Side-chain substitutions in a minibinder directed at an NYN domain-containing protein

The target, an NYN domain-containing protein, had the sequence: MSNSQNGAAIFKNQRVAILADVQNMFYSAKNIYHDSRLDYDKLLATVLGERQLVRAIAYLVETEEVDQSGFKYLLKTFGWETRTKQLKIRPDGSTKGDWDMGIAIDAISIASKVDVLALVSGDGDFTALVNHLKASGVRVEVYSFERNTAAELINSATEYYPIDETILRRK

The starting design, a 78-residue minibinder, had the sequence: MTKEEKIKQLEERLAYLKQQLAEAQKQINKYDKKLRNTDPSDKARRKRYRYLLMDYANKFLYVFSEIDETKKKLKELQ

Folding the sequences together gives this model.
Amino acid sequence: MSNSQNGAAIFKNQRVAILADVQNMFYSAKNIYHDSRLDYDKLLATVLGERQLVRAIAYLVETEEVDQSGFKYLLKTFGWETRTKQLKIRPDGSTKGDWDMGIAIDAISIASKVDVLALVSGDGDFTALVNHLKASGVRVEVYSFERNTAAELINSATEYYPIDETILRRK
Amino acid sequence: MTKEEKIKQLEERLAYLKQQLAEAQKQINKYDKKLRNTDPSDKARRKRYRYLLMDYANKFLYVFSEIDETKKKLKELQ
């Protein structure tokens, strides 16, 4: 079923930027489907559709012990840019490596250059960002696994598009 | 099961997961190299290597998350 209330909301000539919080999507898929094997090529294709890609940015975390160069190269071959942040281990043993502020800064910087900003995350902390971007005149789409998505984020989006297990790698 | 027995089980699982992580990394390195060395005109072979690389990268990320979960459980018991 189309999520558009006004007929077609997606047009071929729309210029689109895609900002994907990989960690949010990874853990959402793991929580919902017990399967975190994302198909990053299919994810980009699903979000973009037949539109004009300006930028697709995947936000990653890494540690000193992990060589992610092969993964980042793979993502590049699908059309993703990558931005990485060092994962920090807190004194209590927990880890810190969220991208919320970095994604927000990039989104604000990119918004004037696109017709659509597609945010791939279910994190409700992005609600204020979404409202800010809409006020500046850009359409804000949100893509996420609905079960793990904040209701206020869904309600703030220009359009919300639930994704499901079809963007997971099949066995 | 005693606390000590549970700790031992978690430590054994952690060792197993670290082995699985190392194997996944080895496969990532293998298919990264194969992909980079495949002629761009050989689309079928490049597609095969891209999906193999993606499958092992996903396995690596999953095992890494399981290591993190196992470490948290060990900390809670200690």
């Amino acid at each position: 079923m189309s999520n558009s209330q006004n007929g077609a909301a997606i047009f071929k000539n729309q210029r689109v930027a895609i900002l994907a919080d990989v960690q949010n999507m990874f853990y959402s898929a793991k929580n919902i489907y017990h399967d975190s094997r994302l198909d990053y090529d299919k994810l980009l294709a699903t979000v973009l559709g037949e539109r004009q890609l300006v930028r697709a940015i995947a936000y990653l975390v890494e540690t000193e012990e992990v060589d992610q160069s092969g993964f980042k190269y793979l993502l590049k071959t699908f059309g993703w840019e990558t931005r990485t942040k060092q994962l920090k281990i807190r004194p209590d043993g927990s880890t810190k490596g969220d991208w919320d502020m970095g994604i927000a800064i990039d989104a604000i910087s990119i918004a004037s250059k696109v017709d659509v900003l597609a945010l791939v995350s279910g994190d409700g902390d992005f609600t204020a960002l979404v409202n800010h971007l809409k006020a500046s005149g850009v359409r804000v789409e949100v893509y996420s696994f609905e079960r793990n998505t904040a209701a206020e984020l869904i309600n703030s989006a220009t359009e919300y598009y639930p994704i499901d297990e079809t963007i997971l790698r099949r066995k | 099961m005693t606390k000590e027995e549970k700790i031992k089980q978690l430590e054994e699982r952690l060792a197993y997961l670290k082995q699985q992580l190392a194997e996944a990394q080895k496969q990532i390195n293998k298919y990264d190299k194969k992909l980079r060395n495949t002629d761009p005109s050989d689309k079928a072979r490049r597609k095969r290597y891209r999906y193999l690389l993606m499958d092992y990268a996903n396995k690596f990320l999953y095992v890494f998350s399981e290591i993190d979960e196992t470490k948290k459980k060990l900390k809670e018991l200690q």

The site on the target combined a largely hydrophobic helical surface (Phe26, Phe71, Tyr73, Leu74 and Phe78) with charged groups, including Lys30 and Arg169, and with loops around Leu38, Val66 and Asp92. The binder laid its second helix across this site, while its first helix reached the target's Gly70 and Tyr73. No binding was measured: every structure and effect described here was computed. Each mutant of the binder was compared with the reference, the best design up to that point.

The Lys73→Gln mutant was predicted to bind about as strongly as the starting design. Neither side chain made a stable contact from this position on the second helix, so the lost charge probably mattered little. The reference was unchanged.

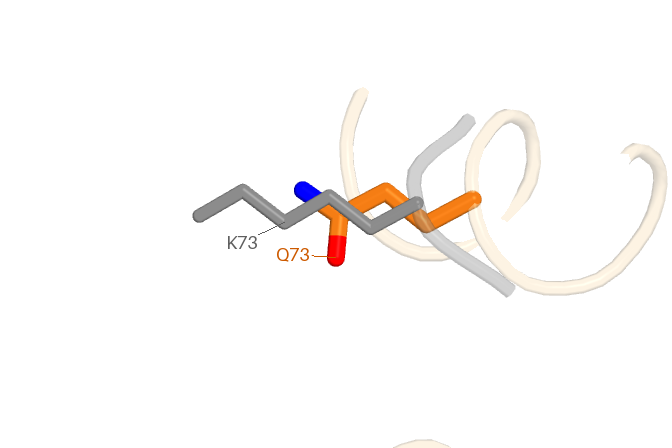
Lys73→Gln, with the old side chain gray and the new one orange; target residues, blue in these close-ups, lie too far away to be drawn. These views use one predicted model apiece and draw its polar contacts as dashes; only those that persist from model to model count as bonds in the text.

When Asp32→Val was introduced, predicted binding improved. Aspartate on the first helix had rested against the target's Gly70, whereas valine packed on the target's Tyr73. Elsewhere, binder Ile28 came to lie against Gly70, and binder Lys71 formed a salt bridge with the target's Glu65. A small nonpolar group plausibly suited the aromatic ring better than a carboxylate, which is costly to remove from water. This mutant became the reference.

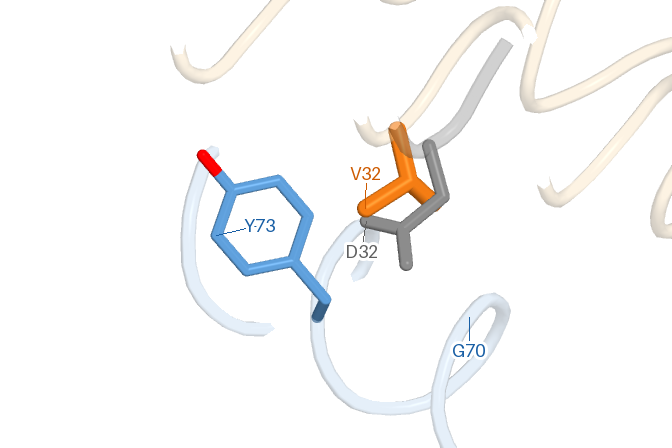
Asp32→Val beside the target's Gly70 and Tyr73.

Benchmarked against the reference, Arg50→Leu ranked about equally for predicted binding. Leucine kept the arginine's packing on the target's Thr77 and Phe78 but gave up its hydrogen bond to the Thr77 backbone. That bond was apparently dispensable if the packing remained. The mutation was not retained.

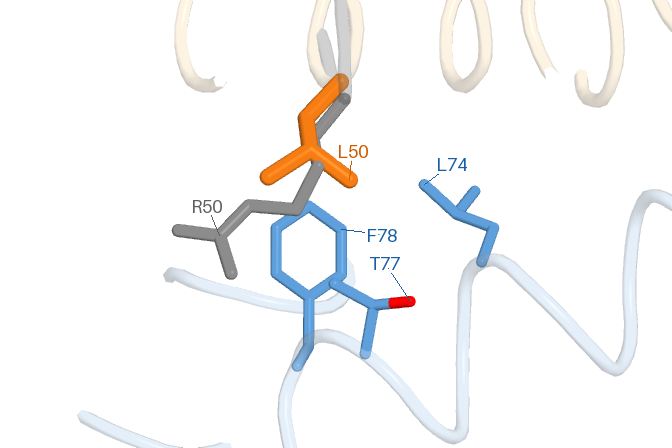
Arg50→Leu with the target's Leu74, Thr77 and Phe78.

With Val32→Lys, predicted binding weakened sharply. Lysine still lay against the target's Tyr73 and added a hydrogen bond to the target's Ser69, so the contacts alone did not explain the loss. Since valine had outranked both aspartate and lysine, this position may have favored a compact, uncharged side chain. Val32 stayed.

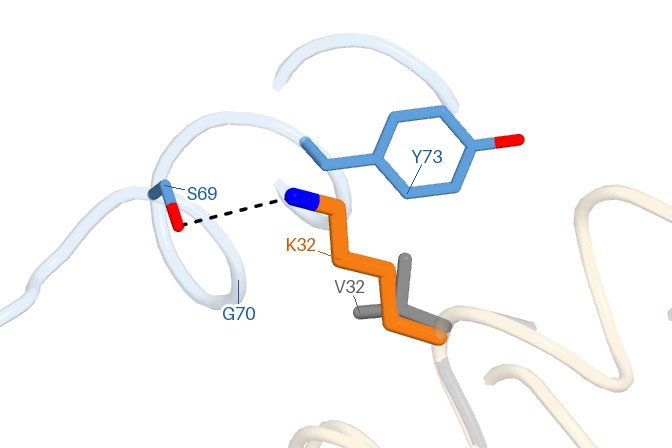
Val32→Lys near the target's Ser69, Gly70 and Tyr73.

Modeling suggested that Leu35→Tyr + Arg50→Tyr + Phe60→Pro + Lys75→Ser greatly loosened binding. In the reference, Leu35 had packed on the target's Tyr73, Arg50 on its Thr77 and Phe78, and Phe60 on its Val66, while Lys75 had no lasting contact. The mutant could not be placed reliably and was discarded. Proline lacks the amide hydrogen needed within a helix and was a plausible culprit, although its effect was not isolated.

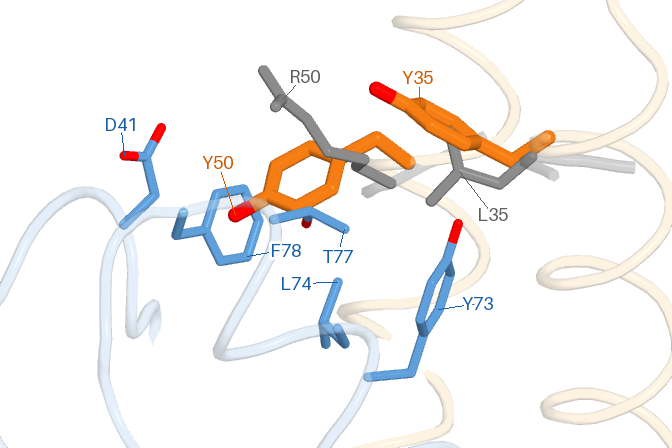
Arg50→Tyr and Leu35→Tyr, laid onto the earlier design's pose, with the target's Tyr73, Leu74, Thr77 and Phe78.

The modeled interaction of the Ala57→Val mutant gained strength over the reference. Alanine, in the middle of the second helix, had touched only the target's Phe71; valine reached the target's Leu74 as well. The added methyl groups probably filled spare room on this hydrophobic surface. The mutant, carrying Val32 and Val57, became the reference.

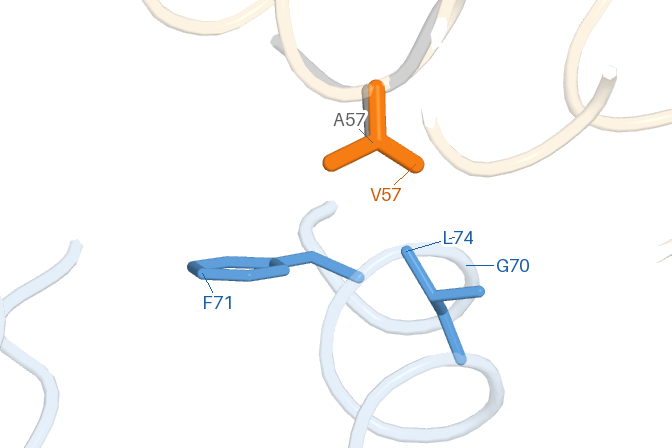
Ala57→Val against the target's Gly70, Phe71 and Leu74.

Introducing Met54→Phe severely impaired predicted binding. Methionine had nestled against the target's Asp39, Leu74 and Phe78, and with phenylalanine no dependable binding arrangement emerged. Both residues are hydrophobic, so shape was the likelier problem: a slender, flexible chain can follow a recess that a rigid ring cannot. Met54 was kept.

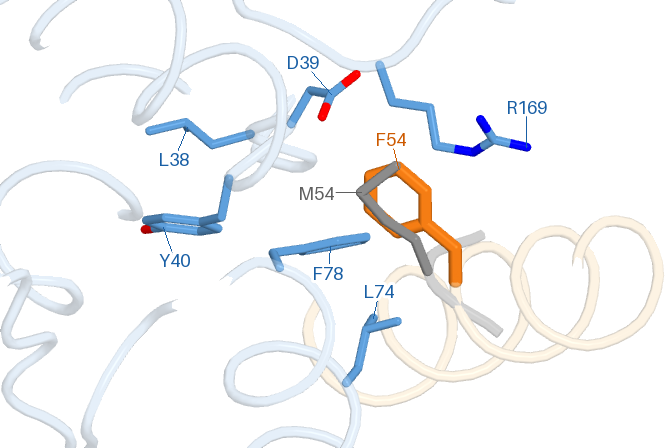
Met54→Phe among the target's Leu38, Asp39, Tyr40, Leu74, Phe78 and Arg169.

The Lys75→Phe mutant ranked level with the reference for predicted binding. Lysine, near the end of the second helix, had only grazed the target's Asp92 and Gly93. Phenylalanine packed on both and on the neighboring Pro91, but a salt bridge between binder Glu69 and the target's Lys30 disappeared. These changes may have offset each other, or the loop may have offered little. The reference stood.

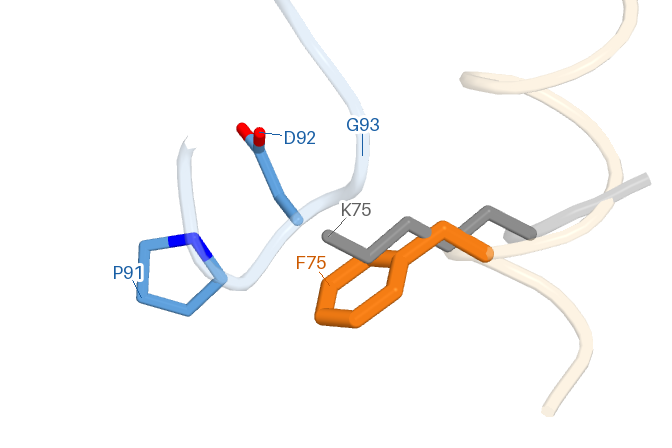
Lys75→Phe at the target's Pro91, Asp92 and Gly93.

With Tyr51→Phe + Met54→Gln + Asp55→Glu + Asn58→Gly, computed binding became much weaker. Besides the packing of Met54, the original residues had supplied a hydrogen bond from Tyr51 to the target's Asp41, a salt bridge from Asp55 to its Arg169, and a hydrogen bond from Asn58 to the backbone of its Leu38. Phenylalanine and glycine cannot form those side-chain hydrogen bonds, and glutamine is more polar than methionine. No credible complex was obtained, the contributions could not be separated, and the set was dropped.

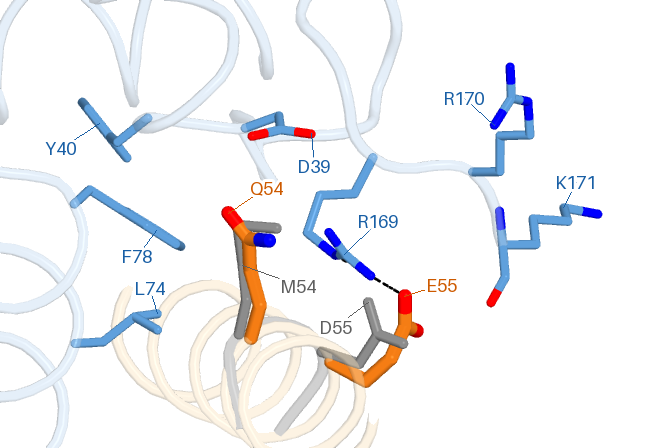
Met54→Gln and Asp55→Glu near the target's Asp39, Tyr40, Leu74, Phe78 and Arg169.

The modeled complex suggested that Lys75→Asn left binding essentially unchanged. Asparagine rested on the target's Asp92, which lysine had only brushed. With charged, aromatic and neutral polar residues performing alike, this position appeared permissive. The mutation was not adopted.

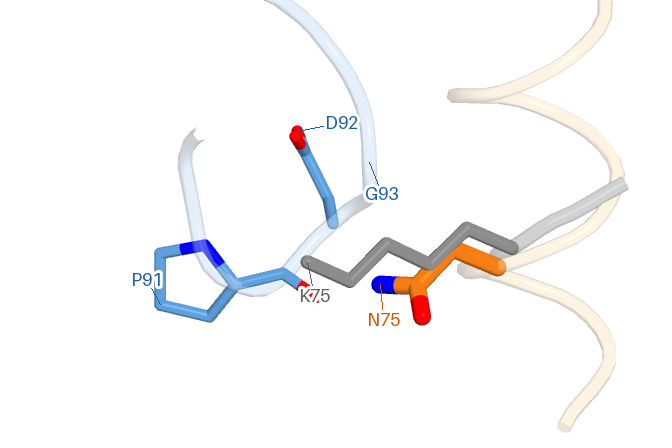
Lys75→Asn beside the target's Pro91, Asp92 and Gly93.

The Arg50→Gln + Phe60→Arg + Asp68→Glu + Lys75→Phe mutant was predicted to bind more strongly than the reference. Gln50 preserved the hydrogen bond to the target's Thr77 and the packing on its Phe78, and also reached its Leu74. Arg60 lay against the target's Val66, as phenylalanine had, and added hydrogen bonds to the target's Gln68 and Asp67 backbone. Phe75 packed on the target's Pro91 and Asp92. Glu68, replacing an aspartate without a stable partner, approached the like charge of the target's Glu65. Elsewhere, binder Tyr51 now packed on and hydrogen-bonded to the target's Asp39, while binder Val57 lost touch with Leu74.

Arginine's pairing of an aliphatic stem with a hydrogen-bonding tip offered an attractive explanation, particularly as Lys75→Phe alone had been neutral, but no single mutation could be credited. All four were carried into the new reference.

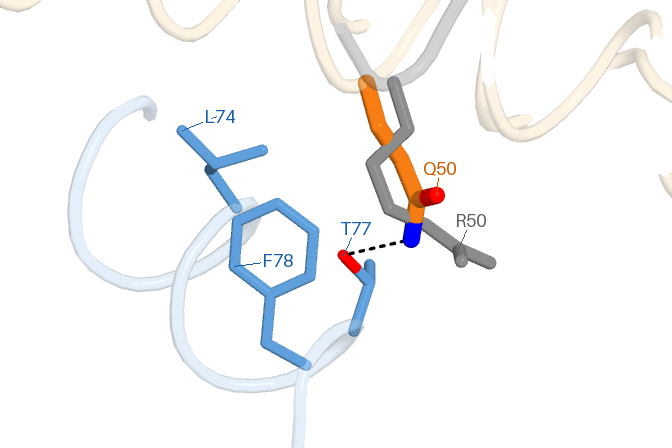
Arg50→Gln with the target's Leu74, Thr77 and Phe78.

When Phe64→Tyr was introduced, predicted binding showed no real change. Tyrosine kept the packing on the target's Thr63 and Val66, extended it to the target's Glu65, and hydrogen-bonded to Thr63. A bond at a loop may merely replace one with water, which could explain the lack of benefit. Phe64 remained.

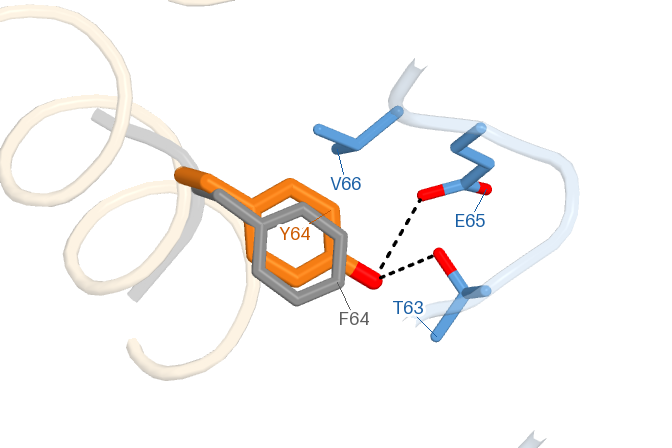
Phe64→Tyr at the target's Thr63, Glu65 and Val66.

Against the reference, Leu53→Glu + Asp55→Tyr + Phe64→Trp + Phe75→Tyr ranked far lower for predicted binding. The binder adopted a different pose. Position 53 left the target's Leu74 for a salt bridge with its Lys30, and position 55 exchanged its salt bridge to the target's Arg169 for contacts with the loop from Val66 to Gln68. Trp64 moved from the target's Thr63 and Val66 to its Lys171, and Tyr75 had no steady partner. Placing a charge against Leu74 while removing the partner of Arg169 may have undermined the original pose, though neither change was tested alone. The mutant was rejected.

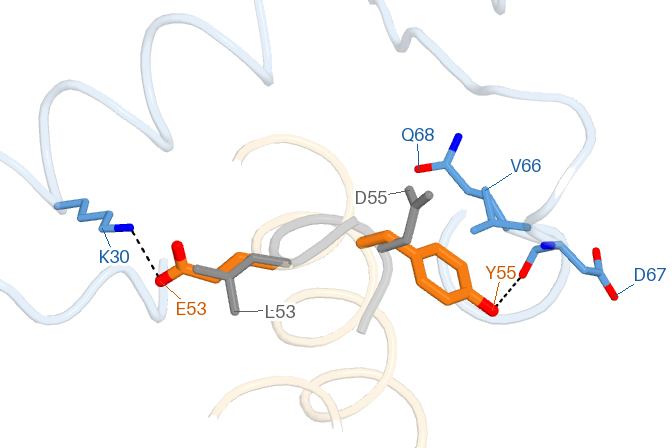
Asp55→Tyr and Leu53→Glu, with the old binder laid onto the new pose, near the target's Lys30, Val66, Asp67 and Gln68.

With Gln50→Tyr + Met54→Arg + Asn58→Gln + Arg60→Ser, predicted binding fell steeply. The model gave no trustworthy placement, so the new contacts were unknown. Arginine would have brought a charge to where Met54 met the target's Leu74 and Phe78, and serine was probably too short to reproduce the bonds of Arg60 to the target's Asp67 and Gln68. The hydrogen bonds of Gln50 to the target's Thr77 and of Asn58 to its Leu38 were also at risk. None of these mutations was kept.

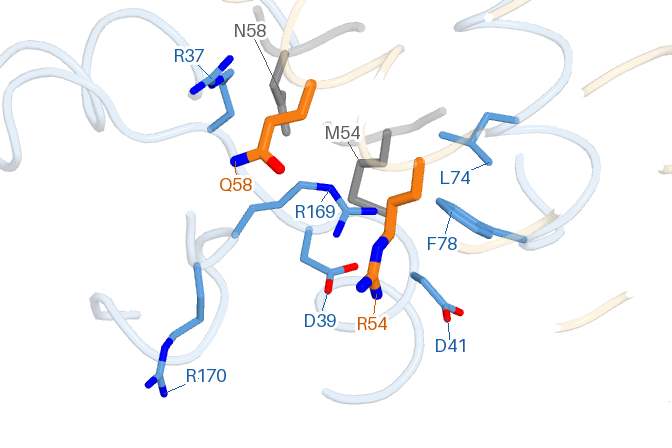
Met54→Arg and Asn58→Gln near the target's Arg37, Asp39, Leu74, Phe78 and Arg169.

Modeling indicated that Phe64→Asn neither tightened nor loosened binding appreciably. Asparagine kept contact with the target's Val66 but no longer reached its Thr63. Together with the tyrosine result, this suggested that an aromatic ring contributed little here. The reference was retained.

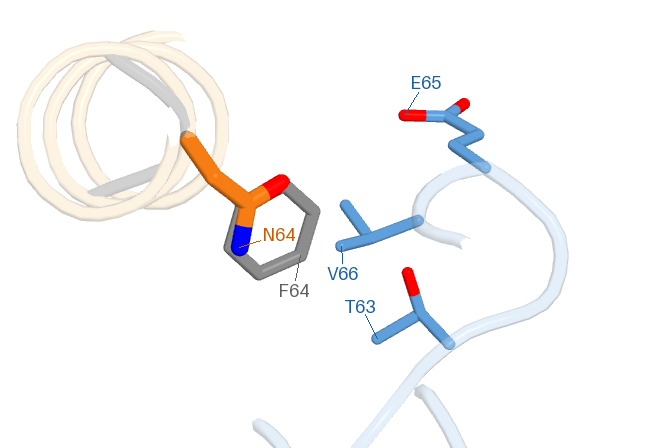
Phe64→Asn at the target's Thr63, Glu65 and Val66.

The predicted interaction of the Tyr51→Gln + Met54→Trp + Tyr62→Glu + Glu66→Arg mutant lost much of the reference's strength. Tyr51 had engaged the target's Asp39 and Arg169, Tyr62 had packed on its Lys30, and Glu66 had formed a salt bridge with that lysine. No convincing pose was found. Tryptophan is bulkier than the phenylalanine that had already fared poorly at position 54, and Arg66 would have faced a like charge, so several causes were possible. The set was abandoned.

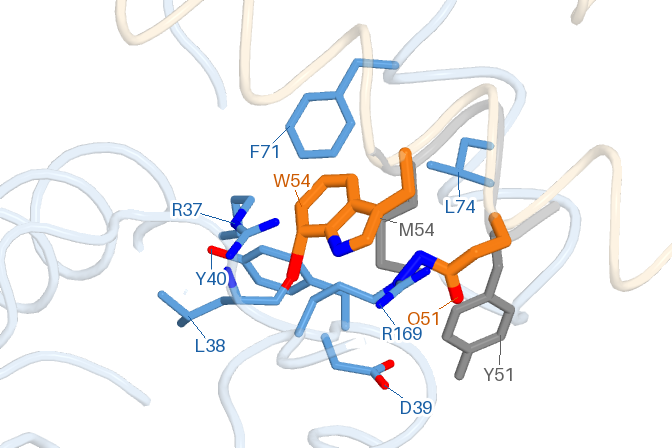
Met54→Trp and Tyr51→Gln among the target's Leu38, Asp39, Tyr40, Phe71, Leu74 and Arg169.

Introducing Arg46→Lys + Met54→Lys + Glu66→Gln + Lys71→Met greatly impaired predicted binding. Arg46 had only skimmed the target's Thr77, but the neutral replacements for Glu66 and Lys71 could not sustain salt bridges to the target's Lys30 and Glu65, respectively. Lysine, although flexible like methionine, would have put a charge near the target's Leu74 and Phe78. The complex could not be modeled with confidence, blame could not be apportioned, and the reference stayed.

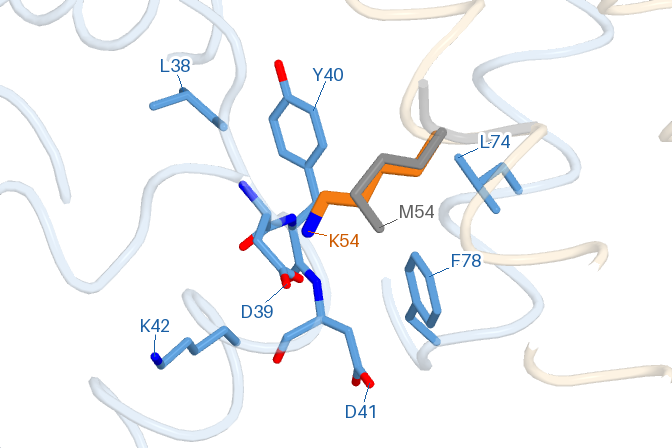
Met54→Lys, laid onto the earlier design's pose, near the target's Asp39, Tyr40, Leu74 and Phe78.

The best design overall carried Asp32→Val + Arg50→Gln + Ala57→Val + Phe60→Arg + Asp68→Glu + Lys75→Phe. Its interface was modeled with confidence, and it was predicted to bind far better than the starting design. Its sequence was: MTKEEKIKQLEERLAYLKQQLAEAQKQINKYVKKLRNTDPSDKARRKRYQYLLMDYVNKRLYVFSEIEETKKKLFELQ

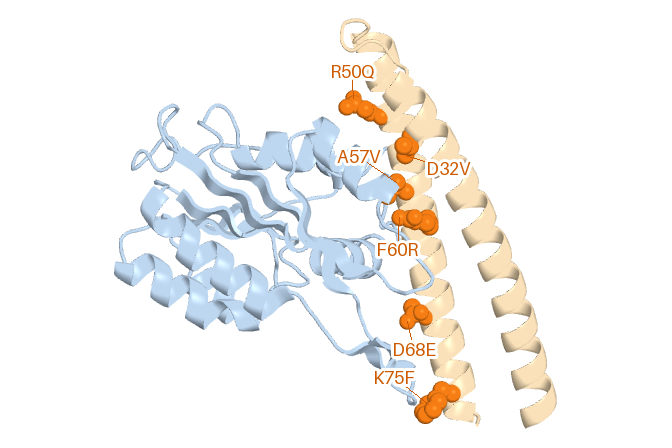
The whole final complex, with the target pale blue, the binder pale orange and the side chains that differ from the start as orange spheres.

Taken together, the predictions favored well-fitted nonpolar side chains against the target's hydrophobic helical surface. The clearest gains came from binder Val32 against the target's Tyr73 and binder Val57 against its Phe71, alongside the unchanged Leu53 and Leu61. Methionine was favored at binder position 54, between the target's Asp39, Tyr40, Leu74 and Phe78. Every mutant lacking it fared far worse, although only phenylalanine was tested alone.

Around this core, the favored design matched the target's polar groups: Gln50 with the target's Thr77, Tyr51 with its Asp39, Asp55 with its Arg169, Asn58 with its Leu38 backbone, Arg60 with its Asp67 backbone and Gln68, Glu66 with its Lys30, and Lys71 with its Glu65. The individual worth of these pairings was not established, and leucine had served as well as arginine at position 50. Binder positions 64, 73 and 75 tolerated the single substitutions tried, and extra contacts at 64 and 75 brought no predicted gain. The predictions argued against a charge at position 32 and a ring at position 54 and, less directly, against polar residues at 54, proline within the second helix, and disturbing several of its polar contacts at once.